# Nanobody variants against a Kp4 domain protein

The target is a killer toxin Kp4 domain-containing protein from leotiomyceta.

Target sequence: MKPTTILTALALGLTTPLALAKNCNGSLHYCGRGLLNKGNYYDQIVTALSEKGQTVDDIHIHESLFYCKSNGDITFQSYCAAGCEGGGAGNSDYCG

Starting nanobody, numbered sequentially along the chain: QGQLVESGGGLVQPGGSLRLSCADAGSTFSTSEFGWYRQAPGKERELVARIDDDGFAVYADFVKGRFTISRDNAKSTLYLQMNSLKPEDTAMYYCAKSESRWGLPSRVYWGQGTRVTVSA

Backbone model:
Amino acid sequence: MKPTTILTALALGLTTPLALAKNCNGSLHYCGRGLLNKGNYYDQIVTALSEKGQTVDDIHIHESLFYCKSNGDITFQSYCAAGCEGGGAGNSDYCG
Amino acid sequence: QGQLVESGGGLVQPGGSLRLSCADAGSTFSTSEFGWYRQAPGKERELVARIDDDGFAVYADFVKGRFTISRDNAKSTLYLQMNSLKPEDTAMYYCAKSESRWGLPSRVYWGQGTRVTVSA
Repeated sequence: MKPTTILTALALGLTTPLALAKNCNGSLHYCGRGLLNKGNYYDQIVTALSEKGQTVDDIHIHESLFYCKSNGDITFQSYCAAGCEGGGAGNSDYCG
Repeated sequence: QGQLVESGGGLVQPGGSLRLSCADAGSTFSTSEFGWYRQAPGKERELVARIDDDGFAVYADFVKGRFTISRDNAKSTLYLQMNSLKPEDTAMYYCAKSESRWGLPSRVYWGQGTRVTVSA
């Protein structure tokens, strides 16, 4: 049963809007945009792009697809020339 | 459903400018992500620029600062300002809306396109 949210946000006492970093779910693929929303992946994304000889700019950072390993680290999969799309909670993202 | 209508294409000389518009008749404009795509004859469709619901924009490398994507939530309209146009920019230009869905892949709506021709 996926949380179709009954959830009330715990708004009181929070000092940052996206304060809690989380690992990506192992074995799923993520758009870079999704990883940036999920946790502290910026430096890892830059490293993964650099290691694969990719251009390191905003569009490659946001619109590339990455594989999430079981330890929460990522590896570069591909740049999505037609855009990277969200797969929904619990599903891999994909290139358009 | 989520109808998108592009306009503003036309014939222009190299170095010229055009502004494309994409009107969204749907109710989810302010919470959706948008992109401009192009497809030249015999080529695959490619991303030109994308803008999220907070207004953060990314651009393909071939844009090189010549194009600007923007959105006007009050008018439910997406724009692409195209400056310093080159013959290589000749293509059908499409807008697309990526609408988030709970627990499911994003729903993508496409416009019918507007033609841009850059020639002497």

All structures and binding changes described here are computational predictions, not experimental observations.

## Step 1: Ser98Thr

Ser98, in the binder's CDR3 loop, hydrogen-bonds to target Glu85. What happens with threonine in its place?

Prediction: The variant is a poorer predicted binder than the starting design. It has no reliably modelled pose, so crowding by threonine's extra methyl group is only a possible explanation.

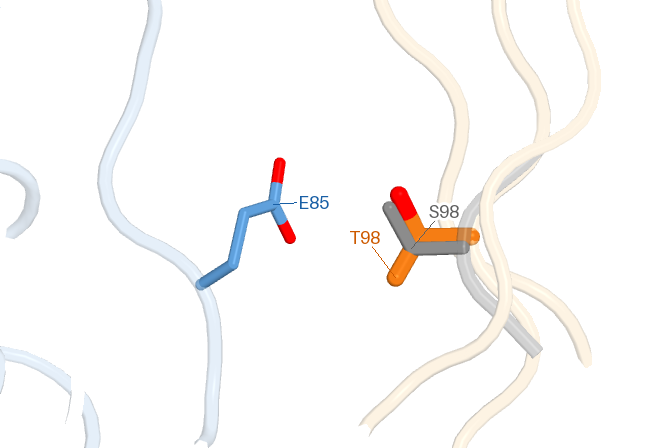
Ser98Thr beside target Glu85, with the old side chain gray, the new one orange and the target blue. Each close-up shows one of several predicted models, with close polar atoms joined by dashes; the text counts only contacts that most of the models share.

## Step 2: Leu104Gly

Leu104 in CDR3 only grazes target Gly87 and Gly88. How does removing its side chain affect the design?

Prediction: Predicted binding is essentially unchanged, and the starting design remains the current lead. Glycine brushes the same residues and target Ala89, suggesting that leucine contributes little here.

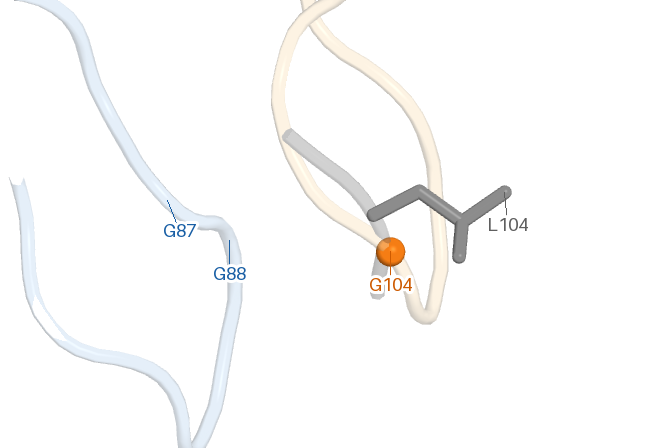
Leu104Gly near target Gly87 and Gly88.

## Step 3: Val108Arg

Val108 in CDR3 rests against target Glu85. What does arginine do at this position?

Prediction: The variant is predicted to bind better and becomes the current lead. Arg108 keeps the packing, forms a salt bridge with target Glu85 and hydrogen-bonds to the backbone of target Ala82. Binder Ser106 also gains a hydrogen bond to that glutamate. A long, positive side chain probably suits this spot because it reaches both the acid and the nearby backbone.

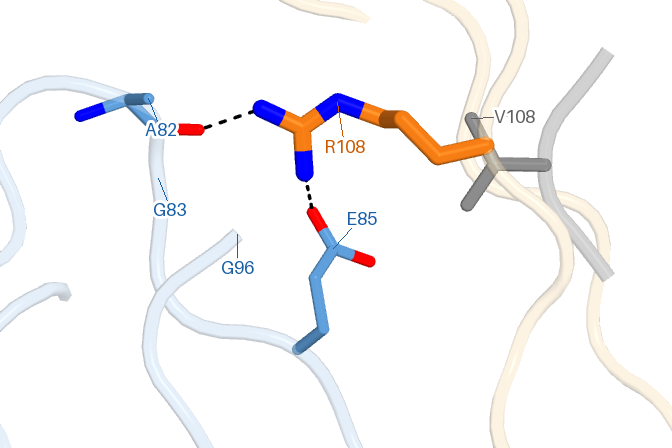
Val108Arg with target Ala82, Gly83, Glu85 and Gly96.

## Step 4: Tyr59Ile

The binder's Tyr59, in CDR2, makes marginal contact with target Asp57 and Ile59. Does a change to isoleucine matter?

Prediction: The mutation is predicted to be harmless, but it is not carried forward. The new side chain only skims target Ile59, so the aromatic ring seems dispensable.

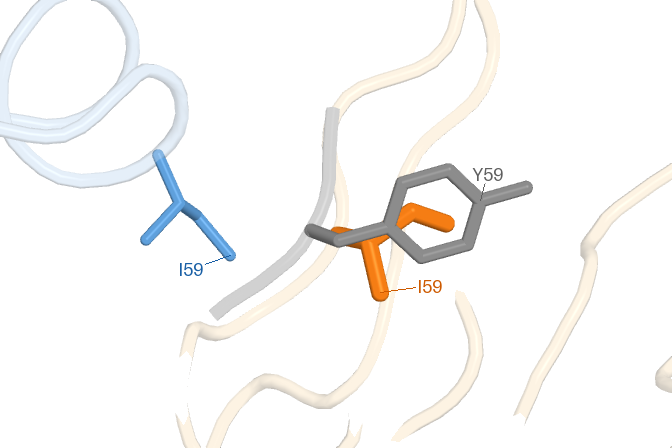
Binder mutation Tyr59Ile next to target Ile59.

## Step 5: Glu33Asp

Glu33 in CDR1 forms a salt bridge with target Arg33. How does a shorter acid fare?

Prediction: Predicted binding is improved, and Asp33 joins Arg108 in the current lead. The salt bridge persists, so the contacts alone do not explain the gain. Aspartate may have less flexibility to lose when it pairs.

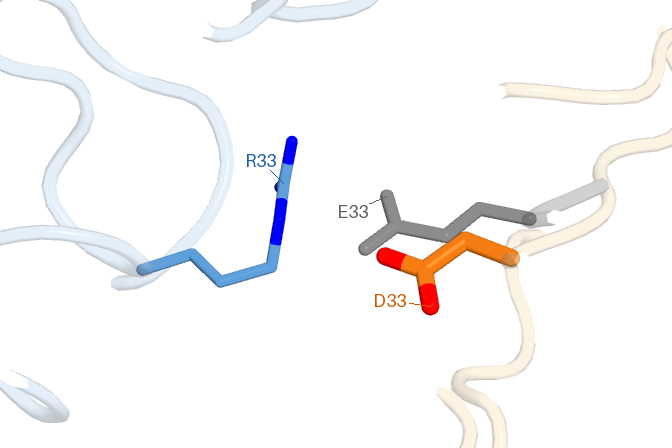
Binder mutation Glu33Asp with target Arg33.

## Step 6: Val58Met

Val58 in CDR2 nestles against Asp58, Ile59 and His62 on a target helix. What follows from substituting methionine?

Prediction: This variant ranks worse than the current lead. Methionine meets the same residues, so its longer, more flexible chain may simply fit less neatly.

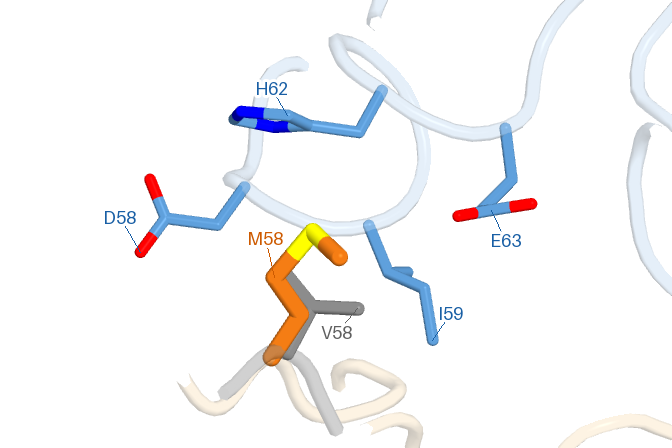
Val58Met with target Asp58, Ile59, His62 and Glu63.

## Step 7: Gly103Thr

Gly103 in CDR3 lightly contacts target Gly88 and Ala89. What is the effect of threonine here?

Prediction: The design ranks about the same, and glycine stays. Thr103 makes a backbone hydrogen bond to target Asn91, and binder Trp102 pairs backbones with target Ala89. Binder Pro105 loses its packing against target Gly87, so the gains and the loss may cancel.

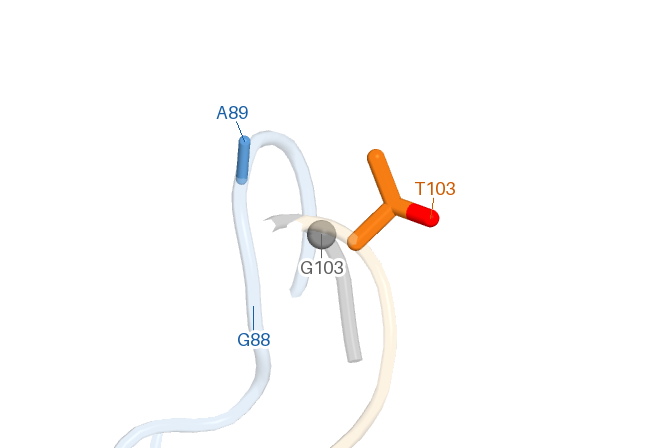
Gly103Thr near target Gly88 and Ala89, with the old binder laid onto the new pose.

## Step 8: Arg108Val

Binder Arg108 lies against target Glu85, forms a salt bridge with it and hydrogen-bonds to the target's Ala82 backbone. What if valine returns, now alongside binder Asp33?

Prediction: The variant is predicted to bind far worse. Valine retains only the packing, and the hydrogen bond from binder Ser106 to target Glu85 disappears. As in step 3, arginine's value appears to lie in its polar interactions.

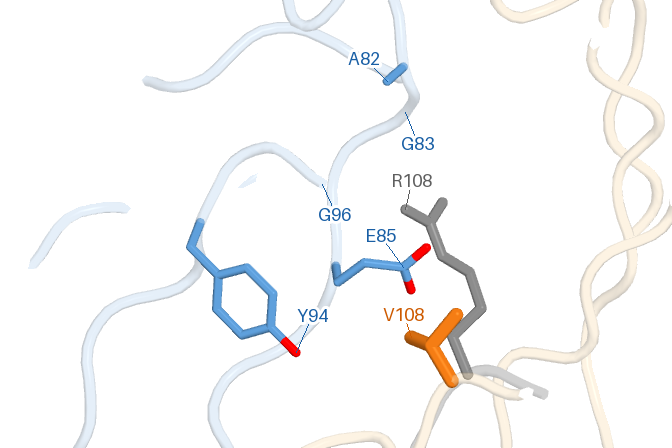
Arg108Val with target Ala82, Gly83, Glu85, Tyr94 and Gly96.

## Step 9: Val58Lys

Binder Val58 contacts target Asp58, Ile59 and His62. How does positively charged lysine compare?

Prediction: Predicted binding is greatly reduced, and no dependable pose emerges. Despite the nearby acid, this spot may be too confined for a long, charged side chain.

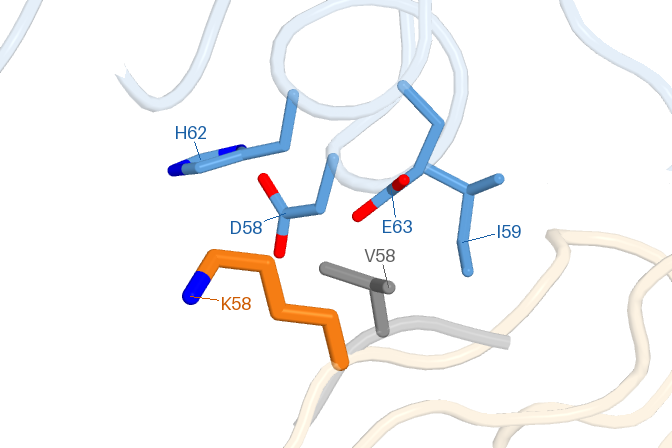
Val58Lys with target Asp58, Ile59, His62 and Glu63.

## Step 10: Arg50Trp

Arg50 in CDR2 forms salt bridges with target Glu63 and Glu85 and hydrogen-bonds to the target's Cys84 backbone, while sitting near the like charge of target Arg33. What does tryptophan do here?

Prediction: The result is a far poorer predicted binder, whose placement on the target is uncertain. Losing the salt bridges and adding a bulky ring probably outweigh any relief from repulsion.

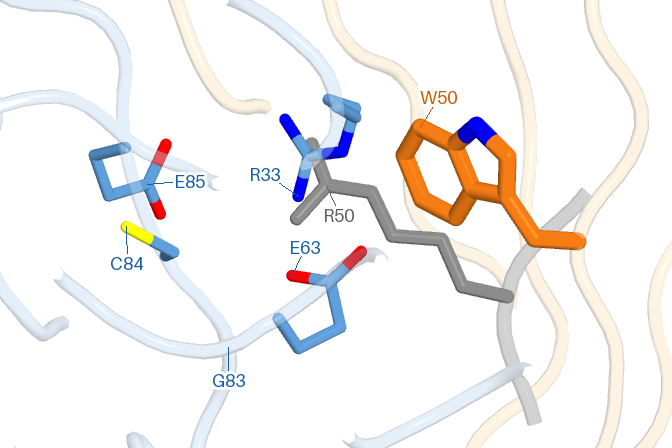
Arg50Trp among target Arg33, Glu63, Gly83, Cys84 and Glu85.

## Step 11: Val58Thr

Threonine resembles valine in shape but carries a hydroxyl. How does it fare in place of binder Val58, against target Asp58, Ile59 and His62?

Prediction: The mutation is predicted to be harmful. Thr58 keeps the same neighbours, binder Asp61 gains contact with target Asp57, and binder Lys64 forms a salt bridge with target Asp58. Binder Pro105 stops packing against target Gly87. Together with methionine and lysine, this suggests that the site prefers a compact, nonpolar side chain.

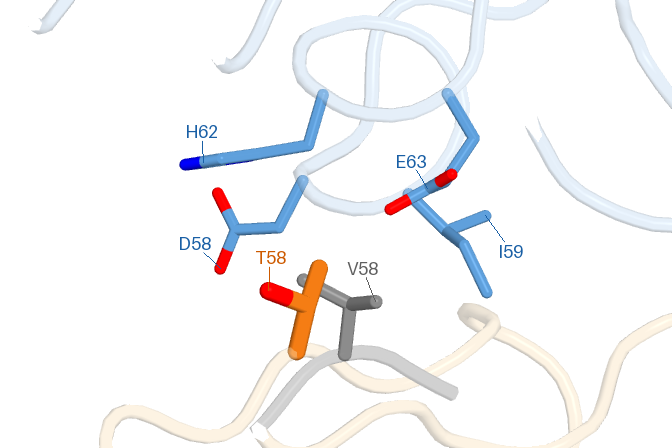
Val58Thr with target Asp58, Ile59, His62 and Glu63.

## Step 12: Val58Ile + Tyr59Phe + Arg108Leu

In the binder, Val58 sits on the target helix, Tyr59 grazes target Ile59, and Arg108 bonds to target Ala82 and Glu85. What happens when they become isoleucine, phenylalanine and leucine?

Prediction: The combination ranks far worse. Ile58 additionally reaches target Glu63, while Phe59 remains peripheral. Leu108 scarcely meets target Glu85, and binder Ser106 loses its bond to that residue. Arginine's removal is a likely cause, given step 8, but the mutations are not separated here.

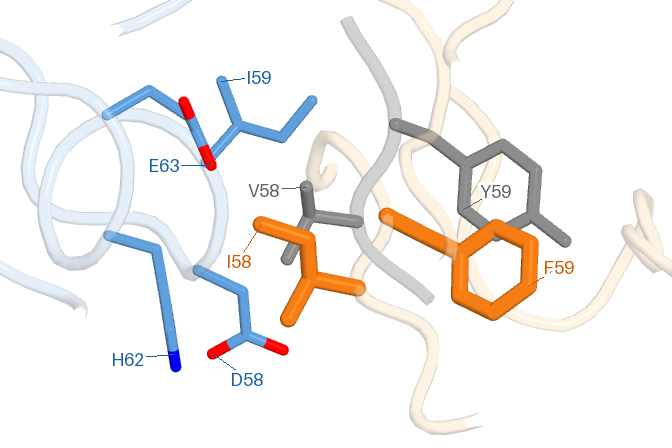
Val58Ile + Tyr59Phe with target Asp58, Ile59, His62 and Glu63.

## Step 13: Arg108Thr

Binder Arg108 engages the target's Glu85 side chain and Ala82 backbone. How does small, polar threonine compare?

Prediction: Predicted binding is reduced. Thr108 hardly reaches target Glu85, and the hydrogen bonds from binder Arg50 to target Cys84 and from binder Ser106 to target Glu85 are lost. Binder Leu47 gains contact with target Ala82, but threonine apparently lacks the length and charge to stand in for arginine.

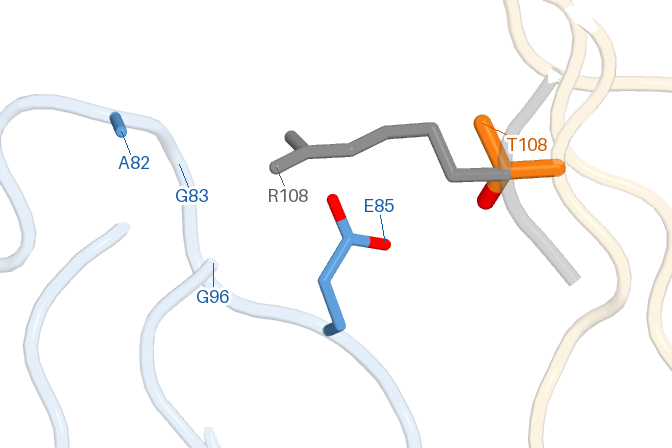
Arg108Thr with target Ala82, Gly83, Glu85 and Gly96.

## Step 14: Pro105Ser

Pro105 in CDR3 leans on target Gly87. What comes of replacing it with serine?

Prediction: The variant is predicted to bind worse. Ser105 only brushes target Gly86 and Gly88, and binder Arg50 and Ser106 lose their hydrogen bonds to target Cys84 and Glu85, respectively. New packing appears between binder Leu47 and target Gly83, and between binder Phe56 and target Asp58. Proline's rigid ring may help hold the loop in a useful shape.

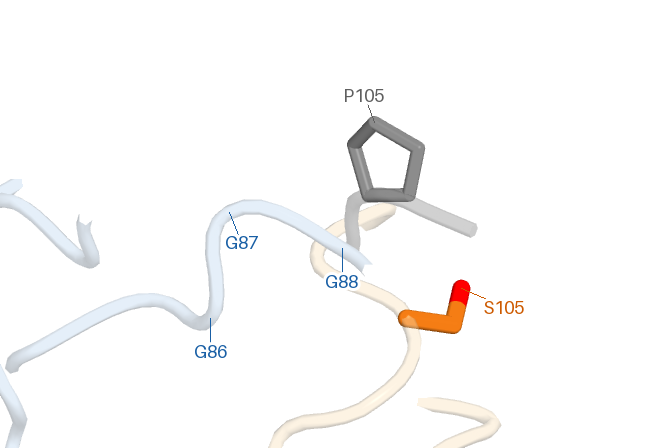
Pro105Ser beside target Gly86, Gly87 and Gly88.

## Step 15: Leu104Gly

In the current lead, which carries Asp33 and Arg108, Leu104 just skims target Gly88. What does glycine do in this background?

Prediction: It gives a better predicted binder, which becomes the current lead. Gly104 still makes little contact, but binder Gly103 gains a backbone-to-backbone hydrogen bond with target Ala89. Binder Arg108 keeps its salt bridge to target Glu85 while losing the packing there. Glycine may let the loop settle differently, and the neutral result in step 2 suggests that this depends on the surrounding sequence.

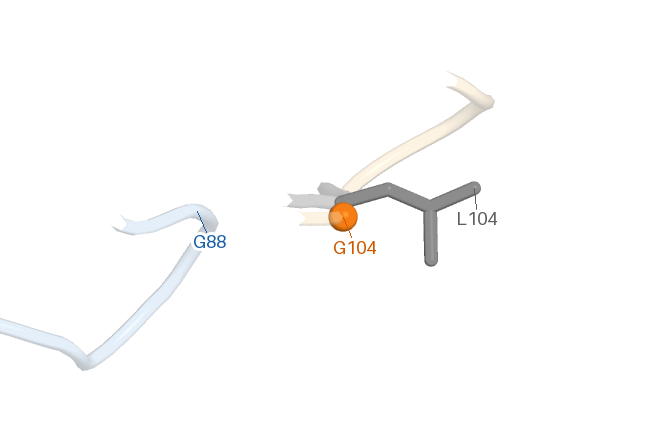
Leu104Gly near target Gly88.

## Step 16: Thr31Ser + Ala57Pro + Arg108Thr

Thr31 in CDR1 and Ala57 in CDR2 have no consistent target contact, whereas binder Arg108 engages target Ala82, Glu85 and Gly96. How do serine, proline and threonine fare in their places?

Prediction: Together they are predicted to be very harmful, and the complex cannot be modelled with confidence. Arg108Thr is unfavorable alone in step 13, and proline could distort CDR2, but each mutation's share is unknown.

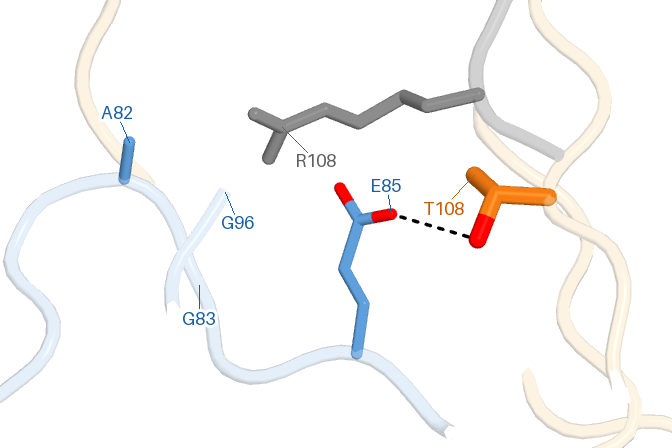
Arg108Thr shown with target Ala82, Gly83, Glu85 and Gly96.

## Step 17: Thr28Gly + Arg107Lys + Arg108Ile

Neither Thr28 in CDR1 nor Arg107 in CDR3 makes lasting contact with the target, while binder Arg108 meets target Ala82, Glu85 and Gly96. What if they become glycine, lysine and isoleucine?

Prediction: Predicted binding is sharply reduced. Gly28 and Lys107 remain unengaged, and Ile108 rests on target Glu85 without a salt bridge. Binder Ser98 and Ser106 lose their hydrogen bonds to that glutamate, and Ser106 also loses its backbone bond to target Tyr94. Binder Leu47 gains packing with target Ala82 and Gly83, as does binder Arg50 with target Arg33. The weakened polar network probably explains the drop, though no single mutation is isolated.

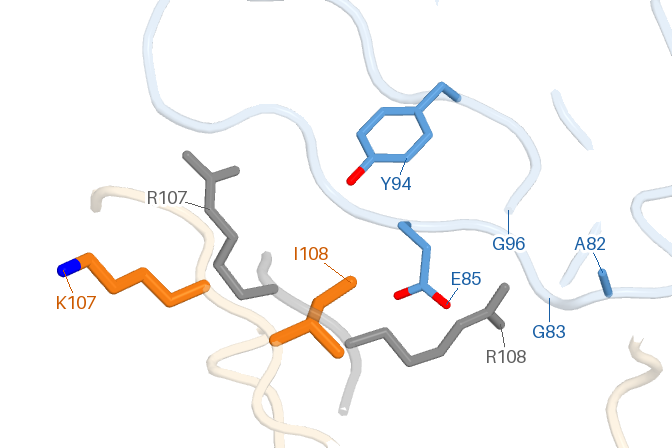
Arg107Lys + Arg108Ile with target Ala82, Gly83, Glu85, Tyr94 and Gly96.

## Step 18: Phe34Val + Gly104Leu + Ser106Val

Phe34 in CDR1 has no regular target contact, and binder Gly104 grazes target Gly88. Ser106 in CDR3 hydrogen-bonds to target Glu85, lies against target Gly86 and makes backbone bonds with target Gly86 and Tyr94. What do valine, leucine and valine do in their places?

Prediction: The combination ranks better and becomes the current lead. Val106 keeps the backbone bonds and the packing, and trades the hydrogen bond to target Glu85 for packing against it. Val34 stays unengaged, and Leu104 only brushes target Gly87 and Gly88. Valine at 106 may favor an extended backbone suited to this pairing, but the gain cannot be assigned to one mutation.

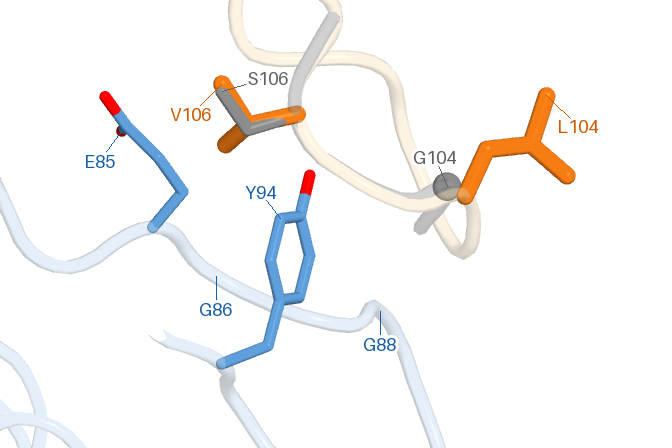
Gly104Leu + Ser106Val with target Glu85, Gly86, Gly88 and Tyr94.

## Step 19: Asp33Glu + Leu104Gly + Val106Ser

In the binder, Asp33 pairs with target Arg33, Leu104 skims target Gly87 and Gly88, and Val106 contacts target Glu85, Gly86 and Tyr94. How do glutamate, glycine and serine compare?

Prediction: This is a poorer predicted binder, so the current lead stands. Glu33 keeps the salt bridge and packs against target Arg33, while Gly104 stays peripheral. Ser106 hydrogen-bonds to target Glu85 and Gly86 but lacks valine's packing and the bond to target Tyr94. Binder Gly103 also loses its bond to target Ala89. These losses may contribute, as may reversing step 5.

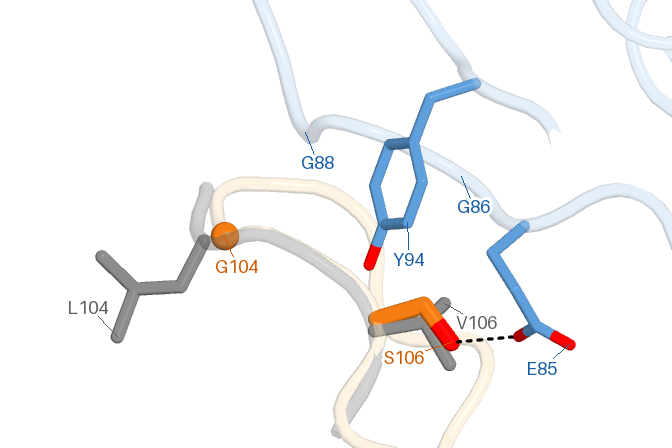
Leu104Gly + Val106Ser with target Glu85, Gly86, Gly88 and Tyr94.

## The resulting design

The best design overall comes from step 18. It differs from the start by Glu33Asp + Phe34Val + Ser106Val + Val108Arg and is predicted to bind far better, with a confidently modelled interface.

Final sequence: QGQLVESGGGLVQPGGSLRLSCADAGSTFSTSDVGWYRQAPGKERELVARIDDDGFAVYADFVKGRFTISRDNAKSTLYLQMNSLKPEDTAMYYCAKSESRWGLPVRRYWGQGTRVTVSA

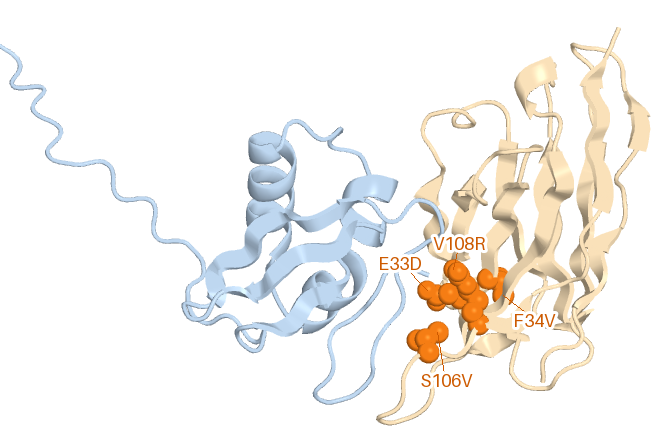
The whole final complex, with the target pale blue, the binder pale orange and side chains that differ from the start as orange spheres.

## What does this target want from a binder?

The predictions favor positive charge around target Glu85, supplied by binder Arg50 and Arg108, which also hydrogen-bond to the target backbone. Serine is preferred to threonine at binder position 98, and aspartate to glutamate opposite target Arg33.

On the target helix, they favor compact, nonpolar Val58 in the binder. Binder Tyr37, Leu47 and Phe56 supply further packing across the interface, though they are never varied. Along the target's glycine-rich loop, they favor a CDR3 that pairs backbones through positions 103 and 106 and keeps Pro105. Binder Val106 and Val34 are supported only in combination, while positions 59 and 103 tolerate the single mutations tried and the preference at 104 depends on context.

The predictions argue against replacing binder Arg50 with tryptophan, Arg108 with an uncharged residue, Pro105 with serine, or Val58 with a long or polar side chain.